# Side-chain changes in a nanobody against Sm D2

The nanobody covered a patch of β-strands on its target, where hydrophobic side chains lay among lysines and asparagines, together with the proline-rich tail that followed the last strand. The target was a eukaryotic protein annotated as probable small nuclear ribonucleoprotein Sm D2.

Target sequence: MSRMNDETMEDKPDDSNGPLSILMDSVNNNTQVLINVRNNKKLLGRVRAFDRHCNMVLENVKEIWTEVPKTAKGKKKAKPINKDRFISKMFLRGDSVILVLKNPLGAPPQAN

Starting nanobody: EVQLVESGGGLVQAGGSLRLSCVASGITIGDNVMAWYRQPPGNERDWVATIIPSFTFYADSVKGRFTVSRDNAKNTLYLQMNSLEPEDTATYYCWDFESRIWGQGTLVTVSS

The predicted pose of the binder on its target:
């Protein structure tokens, strides 16, 4: 009983140079992503797992959105109020994802 | 067509203040995720601050001294820099995550 050399590898999407590389970077390097969701919410968090359809498990999520308070009839609309909440862990369906931004609080991105 | 133009840089003594502006044209910055970066002479570009939409996040080295804000009526992002130190000497750049463009930069020089 000298050494343990076993290494279990699940079959994972190839995303080293593919469109899912942002998600893989988040899993491997614990980098934050910002996700725009169809309901005009934004999720700032870290990806723990994902699949080829962009279904994902996120951790330590700051969910961000805006609400417009109701005002008395006949008055101008109130200014939007920023809302947030913390979600320790969540599942996100890939079909809800509009846009994923890499590392919005870190290294400078490349221009187009 | 789409441009970000930074201004407001200059020479300032340590302890002084400057306000940088980033005026957008060809896009409406609205609720875009935007950031400030800086490039000290002879160094790489470093993250300074990010705004999402009205929540603000800062690099540790500038927390409490710098404030990012935006004025949607003027389509402008601001960086208020207080208590400037010689280490803040850099060219400051504005970035828009959604259009993925850089401004041309504005030089800030802080003398001791």
């Amino acid at each position: 009983m000298s050494r343990m050399n076993d290494e279990t590898m699940e079959d994972k999407p190839d995303d080293s140079n593919g469109p899912l590389s942002i998600l893989m970077d988040s899993v491997n390097n614990n980098t934050q992503v910002l996700i725009n969701v169809r309901n005009n919410k934004k999720l700032l968090g870290r990806v723990r797992a994902f699949d080829r359809h962009c279904n994902m498990v996120l951790e330590n999520v700051k969910e961000i959105w805006t609400e417009v308070p109701k005002t008395a009839k006949g008055k101008k609309k109130a200014k939007p109020i920023n809302k947030d909440r913390f979600i320790s862990k969540m599942f996100l369906r890939g079909d809800s994802v509009i846009l994923v931004l890499k590392n919005p609080l870190g290294a400078p991105p490349q221009a187009n | 067509e789409v441009q970000l133009v930074e201004s407001g840089g200059g020479l300032v003594q340590a302890g002084g203040s400057l306000r940088l502006s980033c005026v957008a044209s060809g896009i409406t910055i609205g609720d875009n995720v935007m950031a400030w970066y800086r490039q000290p002479p002879g160094n790489e570009r470093d993250w300074v601050a990010t705004i999402i939409p009205s929540f603000t996040f800062y690099a540790d080295s500038v927390k409490g001294r710098f404030t990012v804000s935006r004025d949607n009526a003027k389509n402008t992002l601001y960086l208020q820099m207080n208590s400037l130190e010689p280490e803040d000497t850099a060219t400051y750049y504005c970035w828009d995550f959604e259009s993925r463009i850089w401004g041309q930069g504005t030089l800030v020089t802080v003398s001791s």

Residues are numbered sequentially along each chain, not by an antibody scheme. All structures and binding outcomes were computed predictions, with nothing measured in the laboratory.

In the starting model, the binder's CDR1 and CDR2 loops met the strands, while CDR3, part of CDR2 and several framework residues lay along the tail. Each variant carried changes to the binder and was compared with its parent, the best design up to that point.

## Serine at 50 and glutamate at 97

Serine in place of Thr50, with glutamate in place of Phe97, gave a large predicted loss. In the parent, Thr50 hydrogen-bonded to the backbone of target Pro104 and touched Leu105, while Phe97 rested against target Leu101 and Pro104. The variant could not be placed reliably. A carboxylate would suit that nonpolar patch poorly, although this pair alone could not assign the blame.

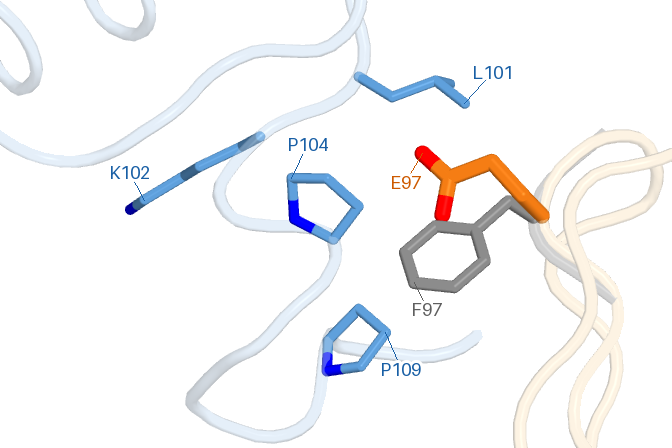
Glutamate (orange) in place of Phe97 (gray), overlaid on the parent's pose beside target Leu101, Lys102, Pro104 and Pro109 (blue). These views use one predicted model apiece and draw its polar contacts as dashes; some don't hold up in repeat predictions, and the text doesn't count them.

## Methionine at 97

With methionine in place of Phe97, predicted affinity fell sharply, and no dependable binding mode emerged. Methionine is nonpolar but flexible, which suggested that target Leu101 and Pro104 needed the flat, rigid ring as well as its hydrophobicity.

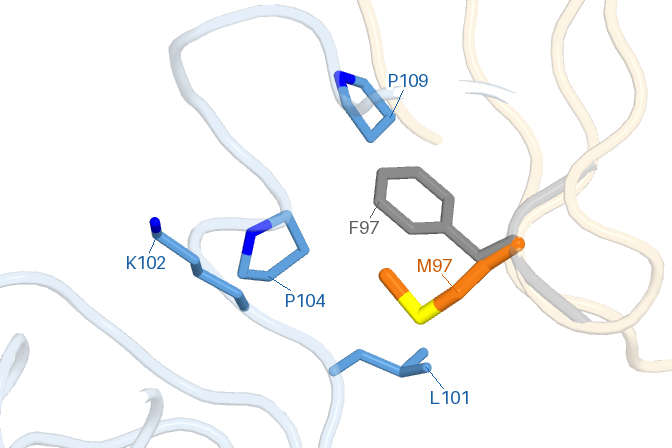
Methionine in place of Phe97, overlaid on the parent's pose near target Leu101 and Pro104.

## Isoleucine at 50

Isoleucine in place of Thr50 was predicted to destabilize the complex severely. The change removed the hydroxyl that bonded to target Pro104 and added bulk beside target Leu105. Either could have mattered, but the variant's position was too uncertain to tell.

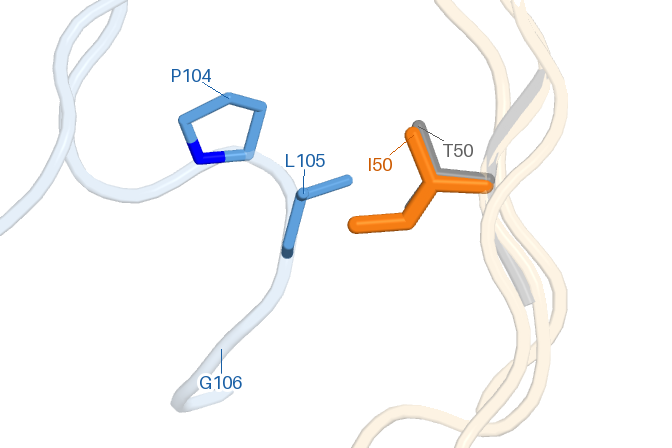
Isoleucine in place of Thr50, overlaid on the parent's pose near target Pro104, Leu105 and Gly106.

## Tyrosines at 31 and 100

Tyrosine in place of both Asp31 and Arg100 left predicted affinity about level, and the parent was retained. Asp31 had only grazed target Lys42, and Tyr31 found no lasting partner. Arg100 had hydrogen-bonded to target Gln110 and Asn112, whereas Tyr100 merely brushed Gln110. Those bonds apparently added little, perhaps because the tip of the tail was mobile and exposed.

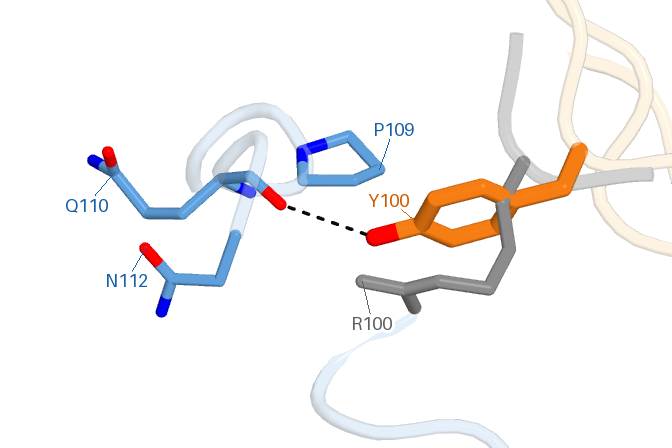
Tyrosine in place of Arg100, with target Pro109, Gln110 and Asn112.

## Alanine at 54

Alanine in place of Ser54 scored on a par with the parent and was not adopted. Like serine, alanine lay against target Asn82 and hydrogen-bonded to it, in this case through its backbone, so the hydroxyl appeared dispensable. Elsewhere, binder Ile52 gained contact with target Lys42, and binder Trp102 lost target Ala111.

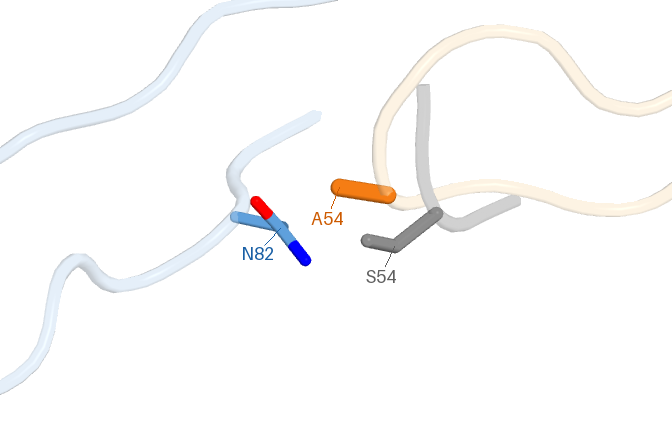
Alanine in place of Ser54, beside target Asn82.

## Proline at 98 and threonine at 100

The modelled interface deteriorated greatly with proline in place of Glu98 and threonine in place of Arg100. Glu98 had made only glancing contact with target Asn36 and Lys42, and Arg100 had held the tip of the tail. No reliable complex was obtained. Since Arg100 had already proved replaceable, proline may have distorted CDR3 next to Phe97, but it was not tested alone.

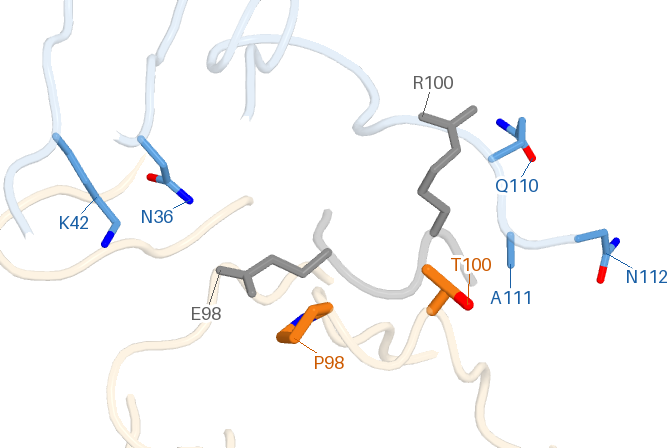
Proline in place of Glu98 and threonine in place of Arg100, with target Asn36, Lys42, Gln110 and Asn112.

## Serine at 50

On its own, serine in place of Thr50 scored far below the parent, leaving the binder's placement unresolved. Serine kept a hydroxyl that could bond to target Pro104 but lacked threonine's methyl group. That branch probably mattered for packing against target Leu105 or for orienting the side chain.

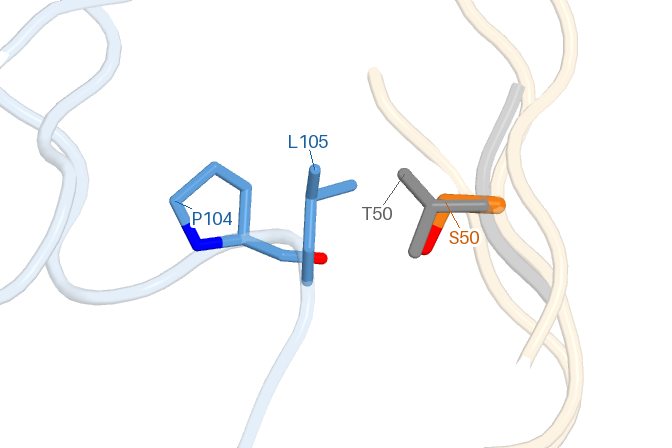
Serine in place of Thr50, overlaid on the parent's pose near target Pro104 and Leu105.

## Tryptophan at 97 and isoleucine at 100

Tryptophan in place of Phe97, combined with isoleucine in place of Arg100, produced a large predicted loss and no trustworthy pose. The larger indole may not have fitted where phenylalanine met target Leu101 and Pro104, though an effect of Ile100 near the tail could not be excluded.

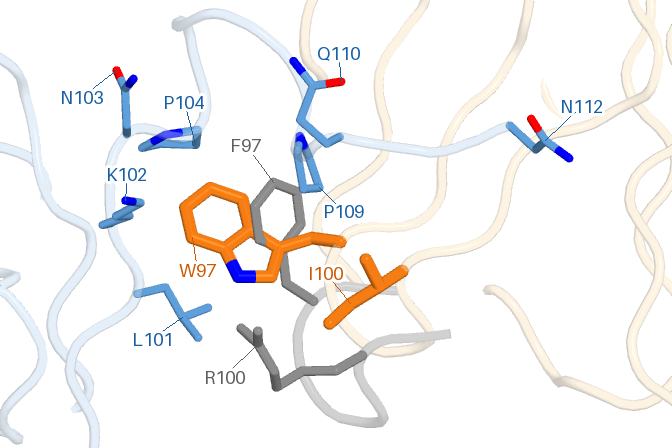
Tryptophan in place of Phe97 and isoleucine in place of Arg100, with target Leu101, Pro104, Gln110 and Asn112.

## Serine at 30

Predicted affinity rose with serine in place of Gly30, and this variant replaced the starting design as parent. Neither residue made steady contact with the target, so the contacts did not explain the gain. Serine may have limited the flexibility of CDR1.

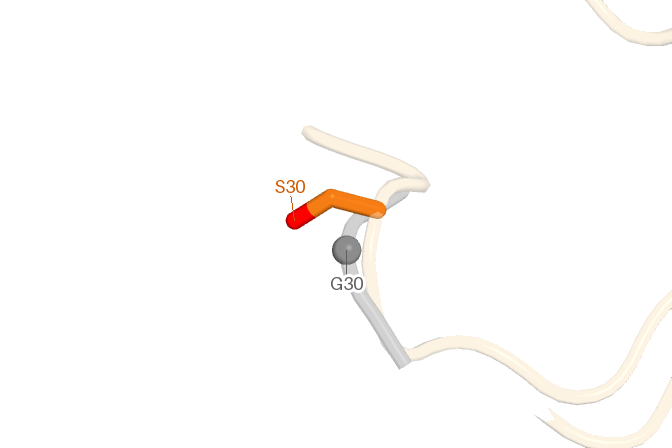
Serine in place of Gly30, with no target residue near enough to draw.

## Isoleucine at 54 and leucine at 55

Isoleucine in place of Ser54 and leucine in place of Phe55 were together predicted to destabilize the complex strongly. In the parent, Ser54 bonded to target Asn82, and Phe55 spread over target Ile64, Asn82 and Asp84. The variant had no well-defined pose. Loss of the broad aromatic face was a plausible cause, but the two changes were not separated.

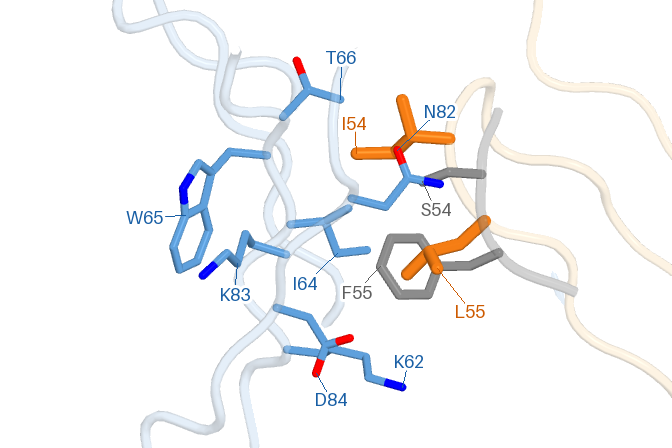
Isoleucine in place of Ser54 and leucine in place of Phe55, with target Ile64, Asn82 and Asp84.

## Leucine at 53 and proline at 56

Leucine in place of Pro53, with proline in place of Thr56, brought a predicted gain, and both were carried forward. Pro53 had touched only target Lys42, while Leu53 also reached target Ile64 and Trp65. Position 56 stayed off the target before and after. Wider hydrophobic packing could account for the gain, as could a stiffening of CDR2 by Pro56.

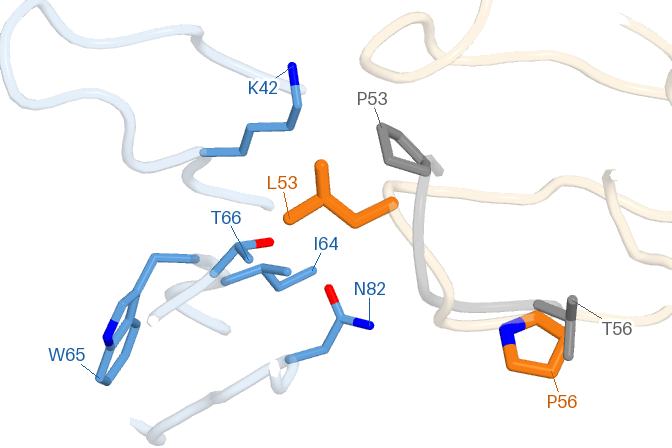
Leucine in place of Pro53 and proline in place of Thr56, with target Lys42, Ile64 and Trp65.

## Leucine at 100

Leucine in place of Arg100 made no appreciable difference to predicted affinity and was not kept. The hydrogen bonding and packing with target Asn112 disappeared, and binder Trp95 lost touch with target Ala111. Again, the tip of the tail seemed to contribute little.

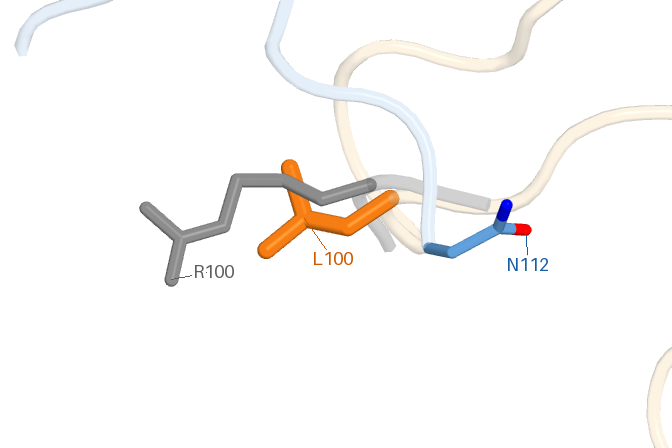
Leucine in place of Arg100, near target Asn112.

## Phenylalanine at 95 and tyrosine at 99

With phenylalanine in place of Trp95 and tyrosine in place of Ser99, the variant scored level with the parent, which stayed. The smaller ring at 95 kept target Pro109 but gave up Ala111, and binder Phe97 now also reached that proline. Tyr99, like serine, only skimmed target Asn112. An aromatic face on target Pro109 may have been sufficient.

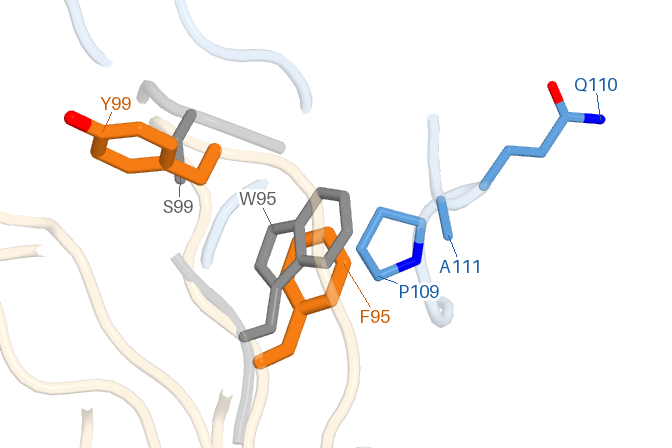
Phenylalanine in place of Trp95 and tyrosine in place of Ser99, with target Pro109, Gln110 and Ala111.

## Phenylalanine at 33

Predicted affinity fell steeply with phenylalanine in place of Val33. Valine had sat against target Leu34 and Leu101, and the ring kept both while extending to target Asn36 and Lys42. The added contacts may have reflected crowding of these polar side chains in a space suited to a small residue.

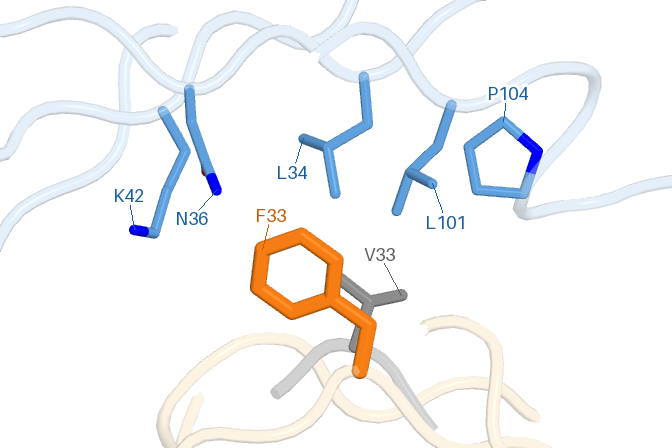
Phenylalanine in place of Val33, with target Leu34, Asn36, Lys42 and Leu101.

## Threonine at 33 and arginine at 99

The modelled interface improved with threonine in place of Val33 and arginine in place of Ser99, and both entered the parent. Thr33 kept target Leu34 but lost Leu101, while Arg99 brushed target Asn112 as serine had. These contacts offered no clear explanation. Threonine's valine-like shape and added polarity may have suited the site, but neither change could be credited alone.

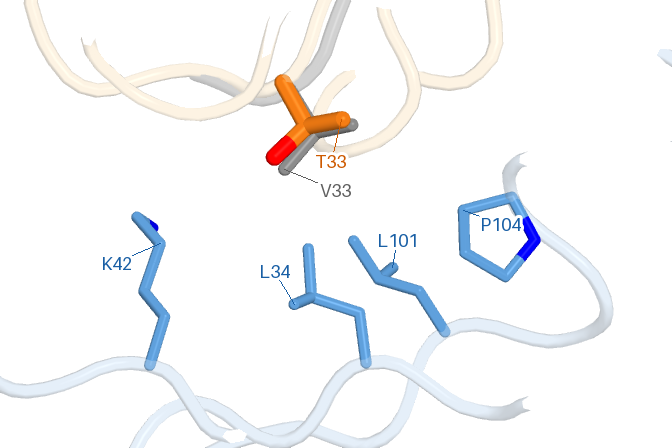
Threonine in place of Val33, with target Leu34, Lys42 and Leu101.

## Tryptophan at 54 and alanine at 100

Tryptophan in place of Ser54, with alanine in place of Arg100, scored above the parent and succeeded it. Where serine had bonded only to target Asn82, Trp54 lay across target Ile64, Asn82, Lys83 and Asp84 and hydrogen-bonded to the backbones of target Trp65 and Lys83. Ala100 gave up arginine's bonds to the tail, and binder Glu98 gained contact with target Leu101. Broader coverage of the strands was the likelier source of the gain, although the changes were tested only together.

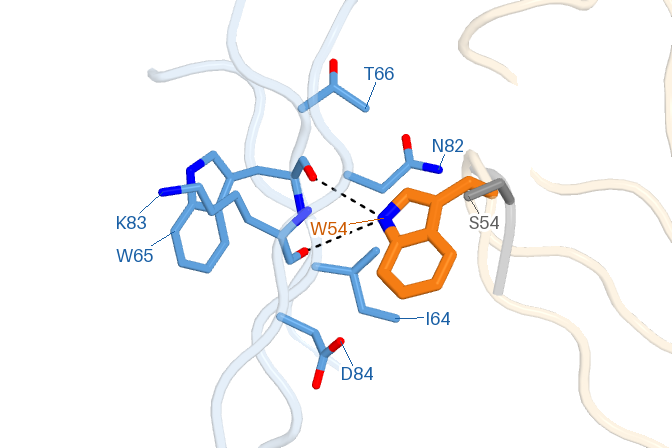
Tryptophan in place of Ser54, with target Ile64, Trp65, Asn82, Lys83 and Asp84.

## Valine at 50 and isoleucine at 57

Valine in place of Thr50 and isoleucine in place of Phe57 left predicted affinity essentially unchanged, and neither was retained. Val50 stayed against target Leu105 without the bond to Pro104. Ile57 also kept Leu105 but lost target Leu44, Lys62 and Ile64. Binder Trp102 gained a hydrogen bond to the backbone of target Pro109, while Phe55 and Glu98 lost some packing. In this background, the hydroxyl at 50 was not essential. Given the losses with serine and isoleucine, a small β-branched shape seemed to matter more.

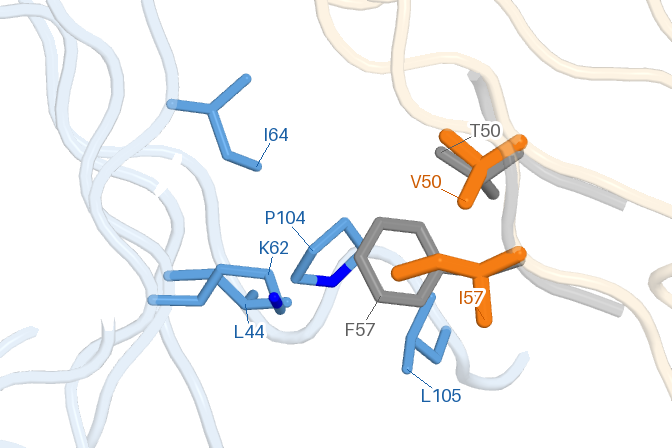
Valine in place of Thr50 and isoleucine in place of Phe57, with target Leu44, Lys62, Ile64, Pro104 and Leu105.

## Leucine at 52 and valine at 97

Leucine in place of Ile52, with valine in place of Phe97, caused a large predicted loss. Leu52 kept target Leu34 and Ile64 but lost Lys42, and Val97 scarcely reached target Leu101 and Pro104. Binder Tyr37 and Trp102 both came off target Pro109, although Tyr37 gained a bond to the backbone of target Gly106. The result fitted a need for phenylalanine at 97, but Leu52 may have contributed.

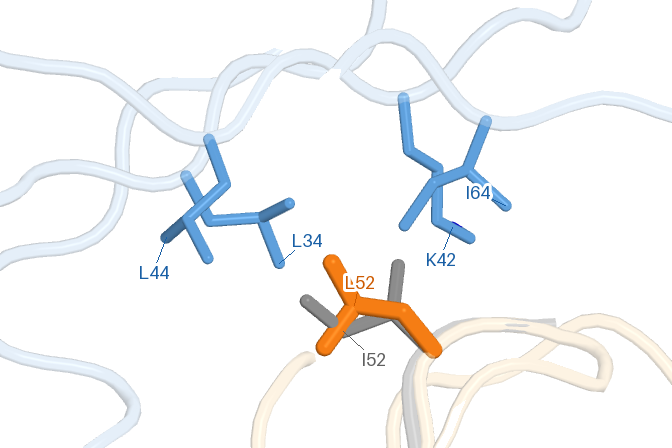
Leucine in place of Ile52, with target Leu34, Lys42, Leu44 and Ile64.

## The accumulated changes

The best design carried Ser30, Thr33, Leu53, Trp54, Pro56, Arg99 and Ala100. It scored far above the starting nanobody, and its interface was predicted with confidence.

Final nanobody: EVQLVESGGGLVQAGGSLRLSCVASGITISDNTMAWYRQPPGNERDWVATIILWFPFYADSVKGRFTVSRDNAKNTLYLQMNSLEPEDTATYYCWDFERAIWGQGTLVTVSS

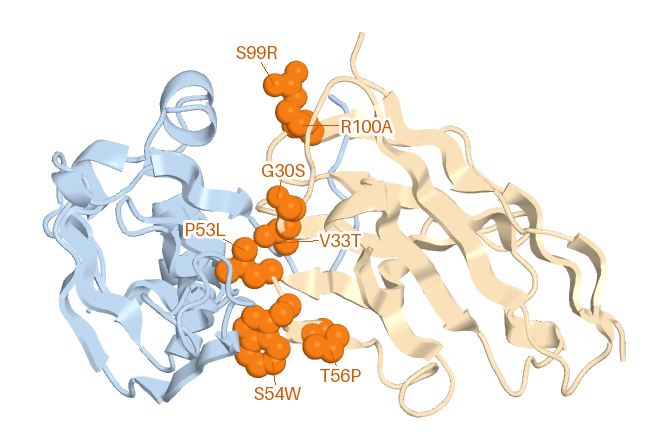
The final complex, with the target pale blue, the binder pale orange and the changed side chains as orange spheres.

The predictions favored broad hydrophobic coverage of the strands around target Ile64, supplied by aliphatic binder residues at 52 and 53 and aromatic ones at 54, 55 and, less strictly, 57. Nearby, binder Glu98 hydrogen-bonded to target Asn36 and formed a salt bridge with target Lys42. Along the tail, binder Tyr37, Arg45, Trp47, Trp95 and Trp102 covered target Leu105, Pro108 and Pro109, whereas bonds from position 100 to the tip were expendable.

The clearest predicted preferences were for phenylalanine at binder position 97, against target Leu101 and Pro104, and for a small β-branched residue, threonine or valine, at 33 and 50. The predictions argued against replacing Phe97, enlarging or shrinking residue 50, and placing a bulky ring at 33. On the weaker evidence of paired changes, they also disfavored proline at 98 and the combination of isoleucine at 54 with leucine at 55.